# Nanobody replacements against a SnoaL-like protein

The target is a bacterial SnoaL-like domain-containing protein.

Target sequence: MNTLEIANKLVALCKEGKFDEARVLYAPEAVSVEAGGPPGQSREAVGLAAIQAKGEWWTANHEVHSWQVAGPWPHDDRFIVGFKFDVTMKPTKQRFTMEEMALYTVKDGKIVREEFFYSMGQ

Starting nanobody, numbered sequentially: EVQLVESGGGLVQPGGSLRLSCAASGFTFSKYNMSWVRQAPGKGLEWIGRIDTDGDTLYNPSLKSLVTISRDNSKNTLYLQMNSLRAEDTATYYCARLPMSNSTVSGGFKGFAFYWGQGTTVTVSS

Here is the predicted structure of the unmutated complex.
């Protein structure tokens, strides 16, 4: 699959709420990068197992009320997707809308990198 | 730019009390929910509690009797009062900014907050 085909498949799966299934598009060595986090902790999750563990933590700690997926916006070997989630964070009981852009990099027909972009100052 | 700077850490005897402060700058402090999180040596993050913009608090049930979170919006300062301290309370304590209530925020974060201070270390001698 080329970059656009991967991007369209990722967006289609995410629109159906199949976020875990979308990881079939990932290379085993894929890296996930967050824009923020506590000091002294890596912002990178290296490998599919680490990416899945991050996703499982997120799902355990949030109640998702609704979601929206925008894009894709492809260019060369990369594409951007927008995500918007209406969630409640379970420990704090705070409800908010979570919005992020994700930059994906494709190599050899697989996603090898996802990098999230979100405002830390709002 | 958003800055959170914790202070007031140090050495304290078991059974003692300590008050931590977090000085906030670079944002409208009164519009944000705030949180305290700690990390003991070699352990994962432990959420302590949060205080909302109205001053209402929610605590980790295991810590509720030991801690009090307060804020002074006129001084842009978050506080953590800790009493009856034990050796297991030895940790680095972080101030953290939560999203505004009912706001749209960018997400994909790890842990309990988007913005974190550098931390202040509390040591309780056994």
């Amino acid at each position: 699959m080329n970059t656009l085909e991967i991007a369209n498949k990722l967006v289609a799966l995410c629109k159906e709420g199949k976020f875990d299934e979308a990881r079939v598009l990932y290379a085993p060595e894929a890296v996930s990068v967050e824009a923020g986090g506590p000091p002294g902790q890596s912002r990178e999750a290296v490998g599919l197992a680490a990416i899945q563990a991050k996703g499982e933590w997120w799902t355990a700690n949030h109640e998702v009320h609704s979601w929206q997926v925008a894009g894709p916006w492809p260019h060369d070997d990369r594409f951007i997707v927008g995500f918007k989630f209406d969630v409640t964070m379970k420990p704090t009981k705070q409800r908010f809308t979570m919005e992020e852009m994700a930059l994906y990099t494709v190599k050899d027909g697989k996603i090898v990198r996802e990098e999230f972009f979100y405002s830390m100052g709002q | 730019e958003v800055q959170l700077v914790e202070s007031g850490g140090g050495l304290v005897q078991p059974g003692g009390s300590l008050r931590l402060s977090c000085a906030a700058s670079g944002f409208t402090f009164s519009k944000y929910n705030m949180s305290w999180v700690r990390q003991a040596p070699g352990k994962g993050l432990e959420w302590i509690g949060r205080i909302d913009t109205d001053g209402d608090t929610l605590y980790n049930p295991s810590l509720k009797s030991l801690v009090t979170i307060s804020r002074d919006n006129s001084k842009n300062t978050l506080y953590l009062q800790m009493n009856s301290l034990r050796a297991e309370d030895t940790a680095t304590y972080y101030c953290a900014r939560l999203p505004m209530s009912n706001s749209t925020v960018s997400g994909g974060f790890k842990g309990f907050a988007f913005y974190w201070g550098q931390g202040t270390t509390v040591t309780v001698s056994s």

All structures and binding outcomes here are predictions from computed models, not measurements.

## CDR3 and CDR1 along the target's strands and tail

Binder P99, in CDR3, rests on target F96, and its backbone hydrogen-bonds to target Q94. Is the P99I mutant predicted to out-bind the incumbent, here the starting design?

Prediction: No, it falls short. The mutant cannot be placed confidently. Proline's ring may be needed to shape the loop.

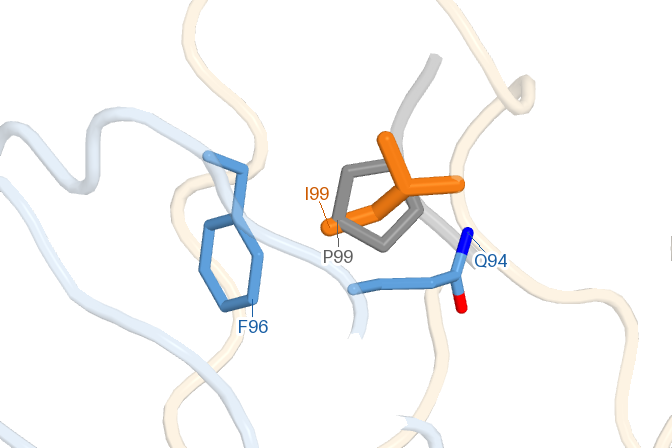
P99I beside target Q94 and F96, with the old side chain gray, the new one orange and target residues blue. The close-ups each come from a single predicted structure, whose polar contacts are dashed; the text counts only contacts that most of the models share.

Binder V105 lies against target F96 and pairs backbones with target T97 and E99. Binder G111 grazes target W57, and binder F112 contacts target W57 and P91. Do V105E, G111R and F112V together make the modelled association less stable?

Prediction: Yes, it becomes less stable, with no reliable pose. Lost hydrophobic packing is plausible, but no single replacement can be blamed.

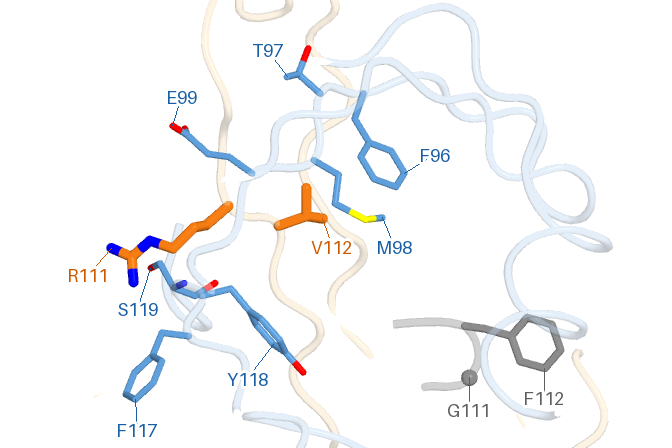
G111R and F112V laid onto the earlier pose, with target F96, M98 and Y118.

Binder F114 only brushes target Y118 and M120. Which direction does predicted affinity move with F114N?

Prediction: Nowhere; it stays about level. The asparagine still brushes M120, while binder F109 loses target M98. The ring at 114 apparently contributes little here.

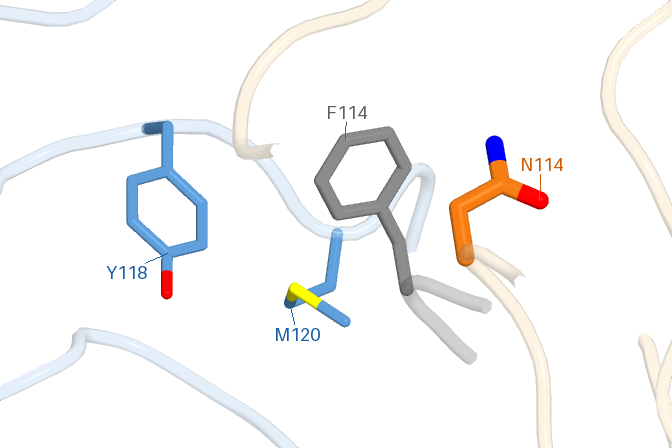
F114N near target Y118 and M120.

Binder Y32, in CDR1, hydrogen-bonds to the backbone of target Q122. Can the Y32G mutant out-bind the incumbent in the model?

Prediction: No, it ties. Glycine makes no lasting contact, and binder N33 loses its bond to target Q94. A new bond from binder F109's backbone to target E34 may compensate.

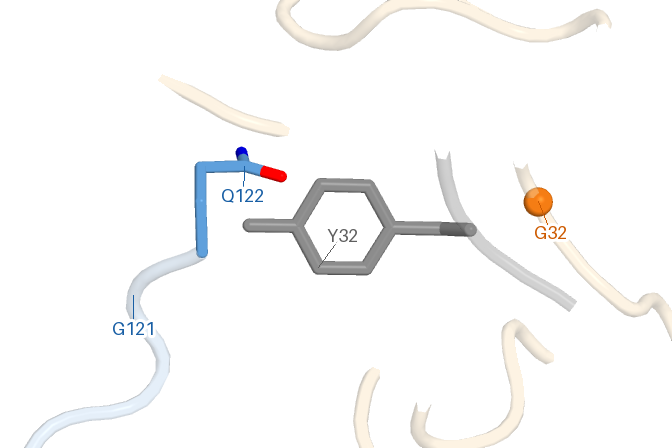
Y32G near target G121 and Q122.

Binder G107, in CDR3, pairs backbones with target E99. Does G107A make the computed association less stable?

Prediction: No, stability is about the same. Alanine merely skims target M98, E99, E100 and Y118, and binder Y115 loses its bonds to target M120 and G121. Those bonds and the pairing seem dispensable.

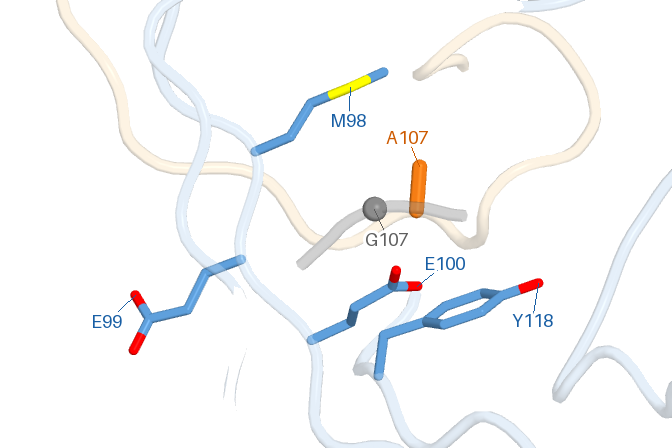
G107A with target M98, E99, E100 and Y118.

Which way does expected affinity move when G107E replaces that same partner of target E99?

Prediction: Downward. No dependable pose emerges. Since alanine is tolerated, glutamate may be too large, or repelled by target E99 and E100.

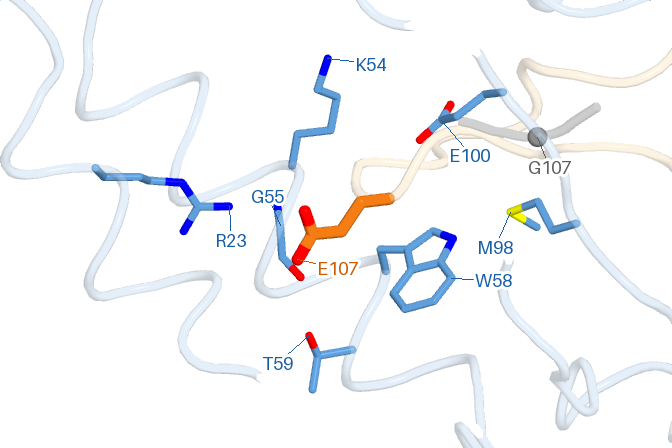
G107E laid onto the earlier pose, with target W58, M98 and E100.

Binder R97, S103 and G107 hydrogen-bond to the backbones of target Q122, T97 and E99, respectively. Is a mutant combining R97W, S103Y and G107F expected to out-bind the incumbent?

Prediction: No, it falls short, and its placement is uncertain. The aromatic rings may crowd the loop, though their effects cannot be separated.

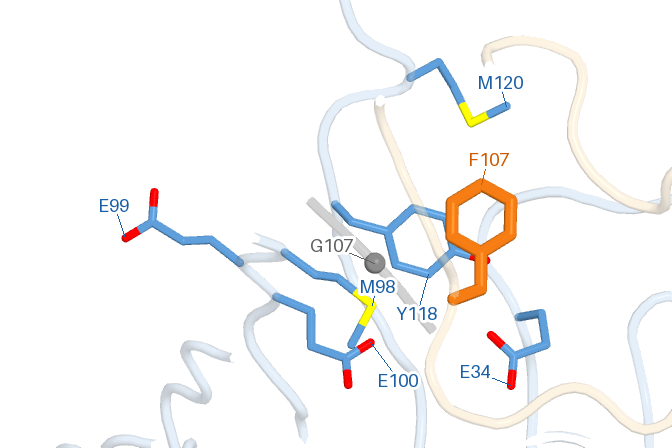
G107F with target E34, M98, E99 and Y118.

Does P99W, replacing the binder proline against target Q94 and F96, destabilize the modelled association?

Prediction: Yes, association becomes less stable. As with isoleucine, no trustworthy pose results, suggesting that hydrophobic bulk cannot substitute for proline's geometry.

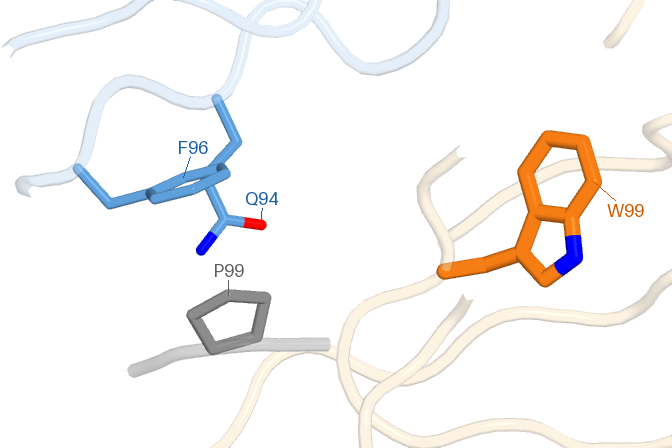
P99W laid onto the earlier pose, beside target Q94 and F96.

Binder L98 nestles against target T92 and Q94. Where does predicted affinity go with L98P?

Prediction: Downward. The new contacts are uncertain, but proline probably sacrifices leucine's reach and constrains the backbone. The starting design remains the incumbent.

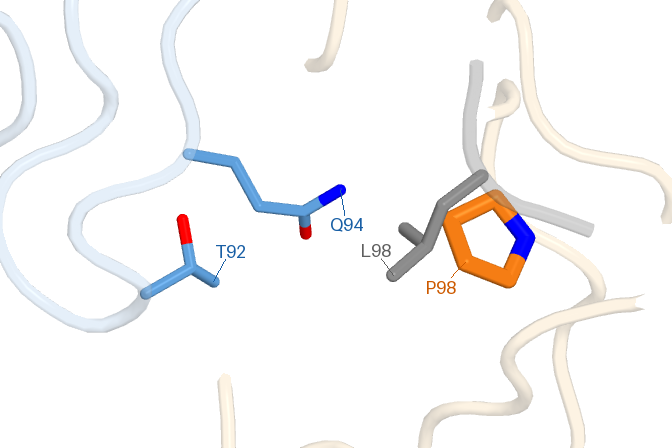
L98P beside target T92 and Q94.

## Around the target strand from Q94 to E100

Binder S101 makes only glancing contact with target Q94. Can the S101E mutant out-bind the incumbent in the model?

Prediction: Yes, it can, and it becomes the incumbent. Glutamate lies against Q94 and hydrogen-bonds to the backbone of target R95, probably spanning a gap that serine cannot.

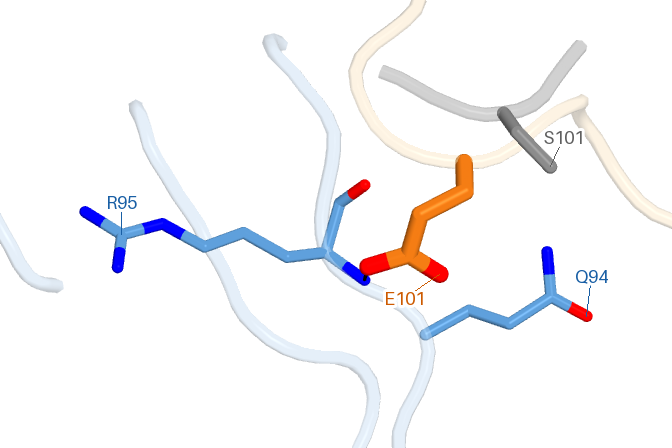
S101E beside target Q94 and R95.

In this incumbent, binder F109 sits against target W58, F85 and E100. Does F109E make the predicted association less stable?

Prediction: No, stability is about the same, and phenylalanine stays. Glutamate only grazes target W58 and Y118, so the contacts leave the tie unexplained.

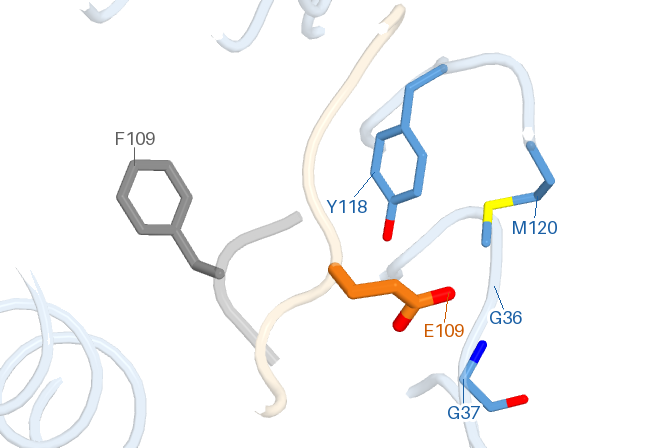
F109E, with the old binder laid onto the new pose, near target G36, G37, Y118 and M120.

Binder V105 covers target F96 and pairs backbones with target T97 and E99. Which direction does computed affinity move with V105G?

Prediction: Downward. Glycine just brushes target T97 and S119. Binder E101 loses its bond to target R95, and binder F109 leaves target W58 and F85. Branched, hydrophobic valine likely supplies packing and keeps the backbone extended.

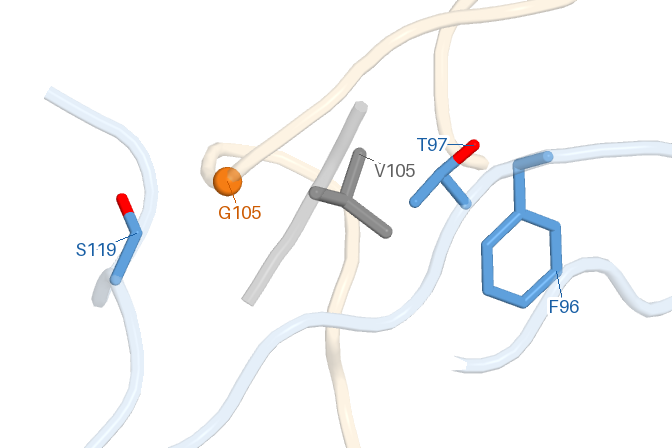
V105G with target F96, T97 and S119.

Binder N33, in CDR1, hydrogen-bonds to target Q94. Is the N33H mutant predicted to out-bind the incumbent?

Prediction: No, it falls short. Histidine scarcely reaches Q94, binder L98 loses Q94, and binder F109 loses target F85. Because Y32G loses the same hydrogen bond and ties, disturbed packing is the likelier cause.

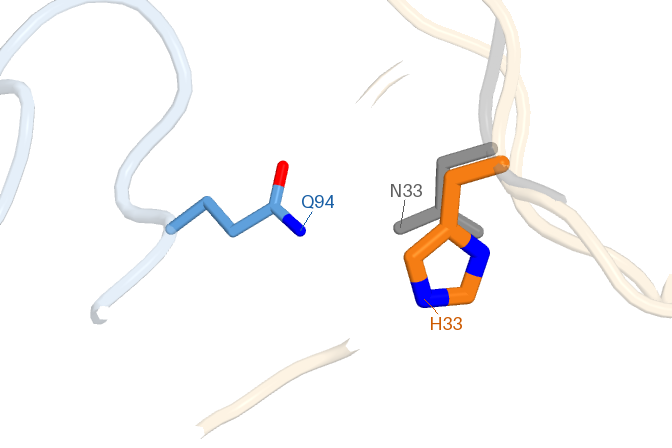
N33H beside target Q94.

Does L98F, replacing the binder leucine against target T92 and Q94, make the modelled association less stable?

Prediction: Yes, stability drops, and no convincing pose appears. With proline also worse, the site seems to prefer leucine's size and flexibility.

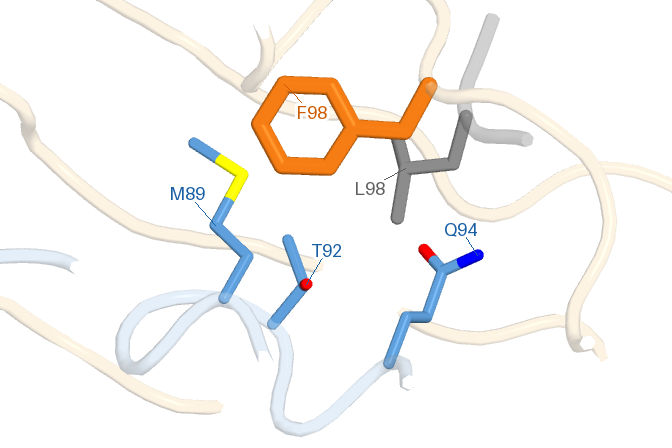
L98F with target M89, T92 and Q94.

## CDR3 across the target's strands and helices

Binder S106 touches target Y118 and S119. Which way does predicted affinity move with S106V?

Prediction: It stays put, so valine is not kept. Valine adds contact with target E99, binder Y94 bonds to target P39's backbone, and binder F114 meets target T92. Extra contact alone is apparently insufficient.

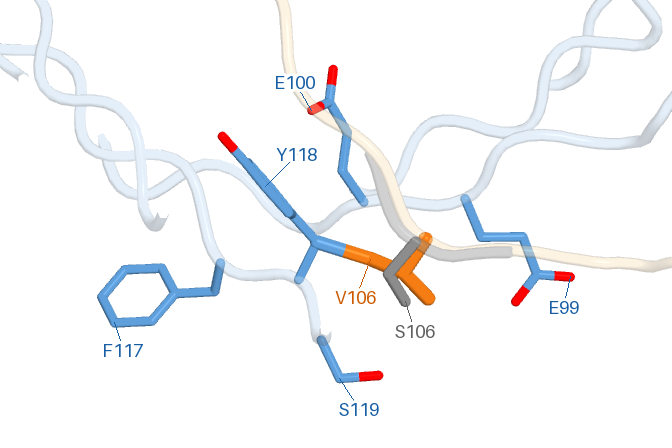
S106V with target E99, Y118 and S119.

Can the S106Q mutant, changing that same serine beside target Y118 and S119, out-bind the incumbent in the model?

Prediction: Yes, it can, and S106Q joins S101E in the incumbent. Glutamine lies along target E99 and Y118 and hydrogen-bonds to the S119 backbone, although binder Q118 loses target P39. That bond, impossible for valine's side chain, may explain the gain.

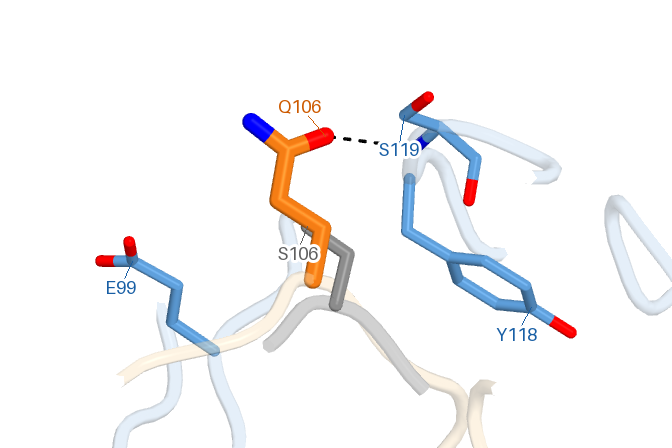
S106Q with target E99, Y118 and S119.

Binder F109 now contacts target W58, F85 and F116, its backbone bonding to target W58 and E100. Binder K110 touches target K54, and binder G111's backbone bonds to W58. Do F109R, K110N and G111Y together make the computed association less stable?

Prediction: No, it becomes far more stable, and all three enter the incumbent. Arginine contacts target W58, F85 and M98 and forms a salt bridge with target E100. Asparagine meets target E34 and K54 and bonds to target G36's backbone, while tyrosine rests on target P38 and W57. Binder P99 also gains target M89. Better charge matching and added aromatic packing may both help, but no replacement can be credited alone.

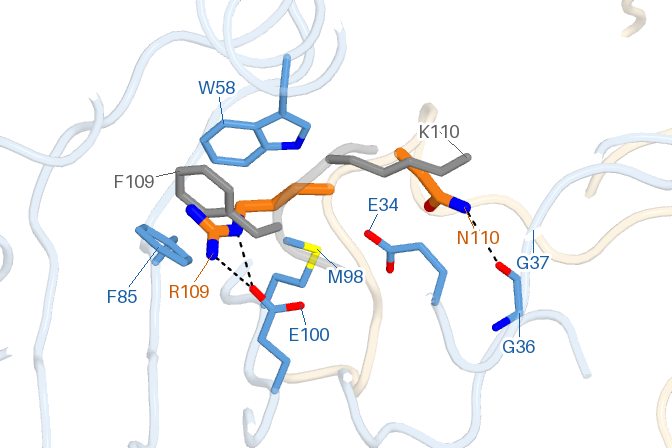
F109R and K110N with target E34, G36, W58, F85 and E100.

Binder P99 now lies against target M89 and F96, still bonding to target Q94. Which direction does expected affinity move with P99Q?

Prediction: Sharply downward, so proline stays. Glutamine keeps the Q94 bond and F96 contact but loses M89. Binder N33 and L98 lose their hold on Q94, and binder R50 its packing against target T92. Proline probably organizes this whole patch.

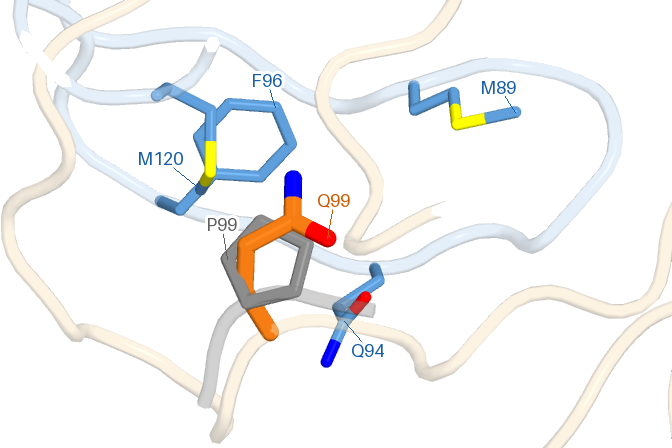
P99Q with target M89, Q94, F96 and M120.

## The whole interface

The best design carries S101E, S106Q, F109R, K110N and G111Y, and is predicted to bind far better than the start.

Final sequence: EVQLVESGGGLVQPGGSLRLSCAASGFTFSKYNMSWVRQAPGKGLEWIGRIDTDGDTLYNPSLKSLVTISRDNSKNTLYLQMNSLRAEDTATYYCARLPMENSTVQGGRNYFAFYWGQGTTVTVSS

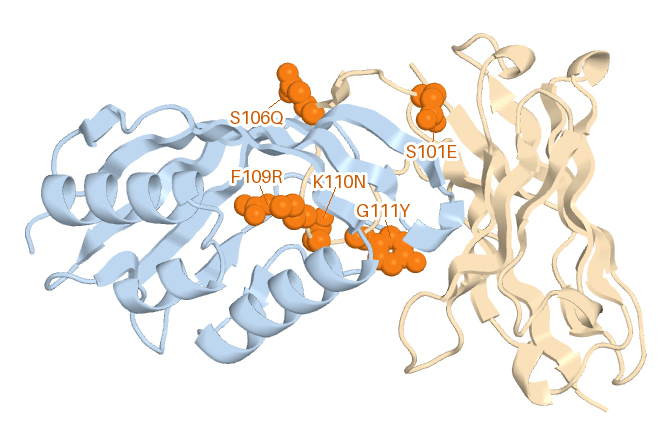
The final complex, with the target pale blue, the binder pale orange and side chains that differ from the start as orange spheres.

The predictions favor a CDR3 that runs along the target's Q94–E100 strand, with leucine at binder position 98, proline at 99 and valine at 105, supported by asparagine at 33. Longer polar side chains that reach the target backbone suit 101 (glutamate) and 106 (glutamine). Binder R109, N110 and Y111 are favored as a set, offering positive charge, hydrogen bonding and aromatic packing around target E100, G36 and W57.

Binder positions 32 and 114 tolerate the replacements tried, and 107 appears to need something small. The predictions argue against replacing binder P99, stripping the side chain from 105, or placing proline or phenylalanine at 98, histidine at 33 or glutamate at 107.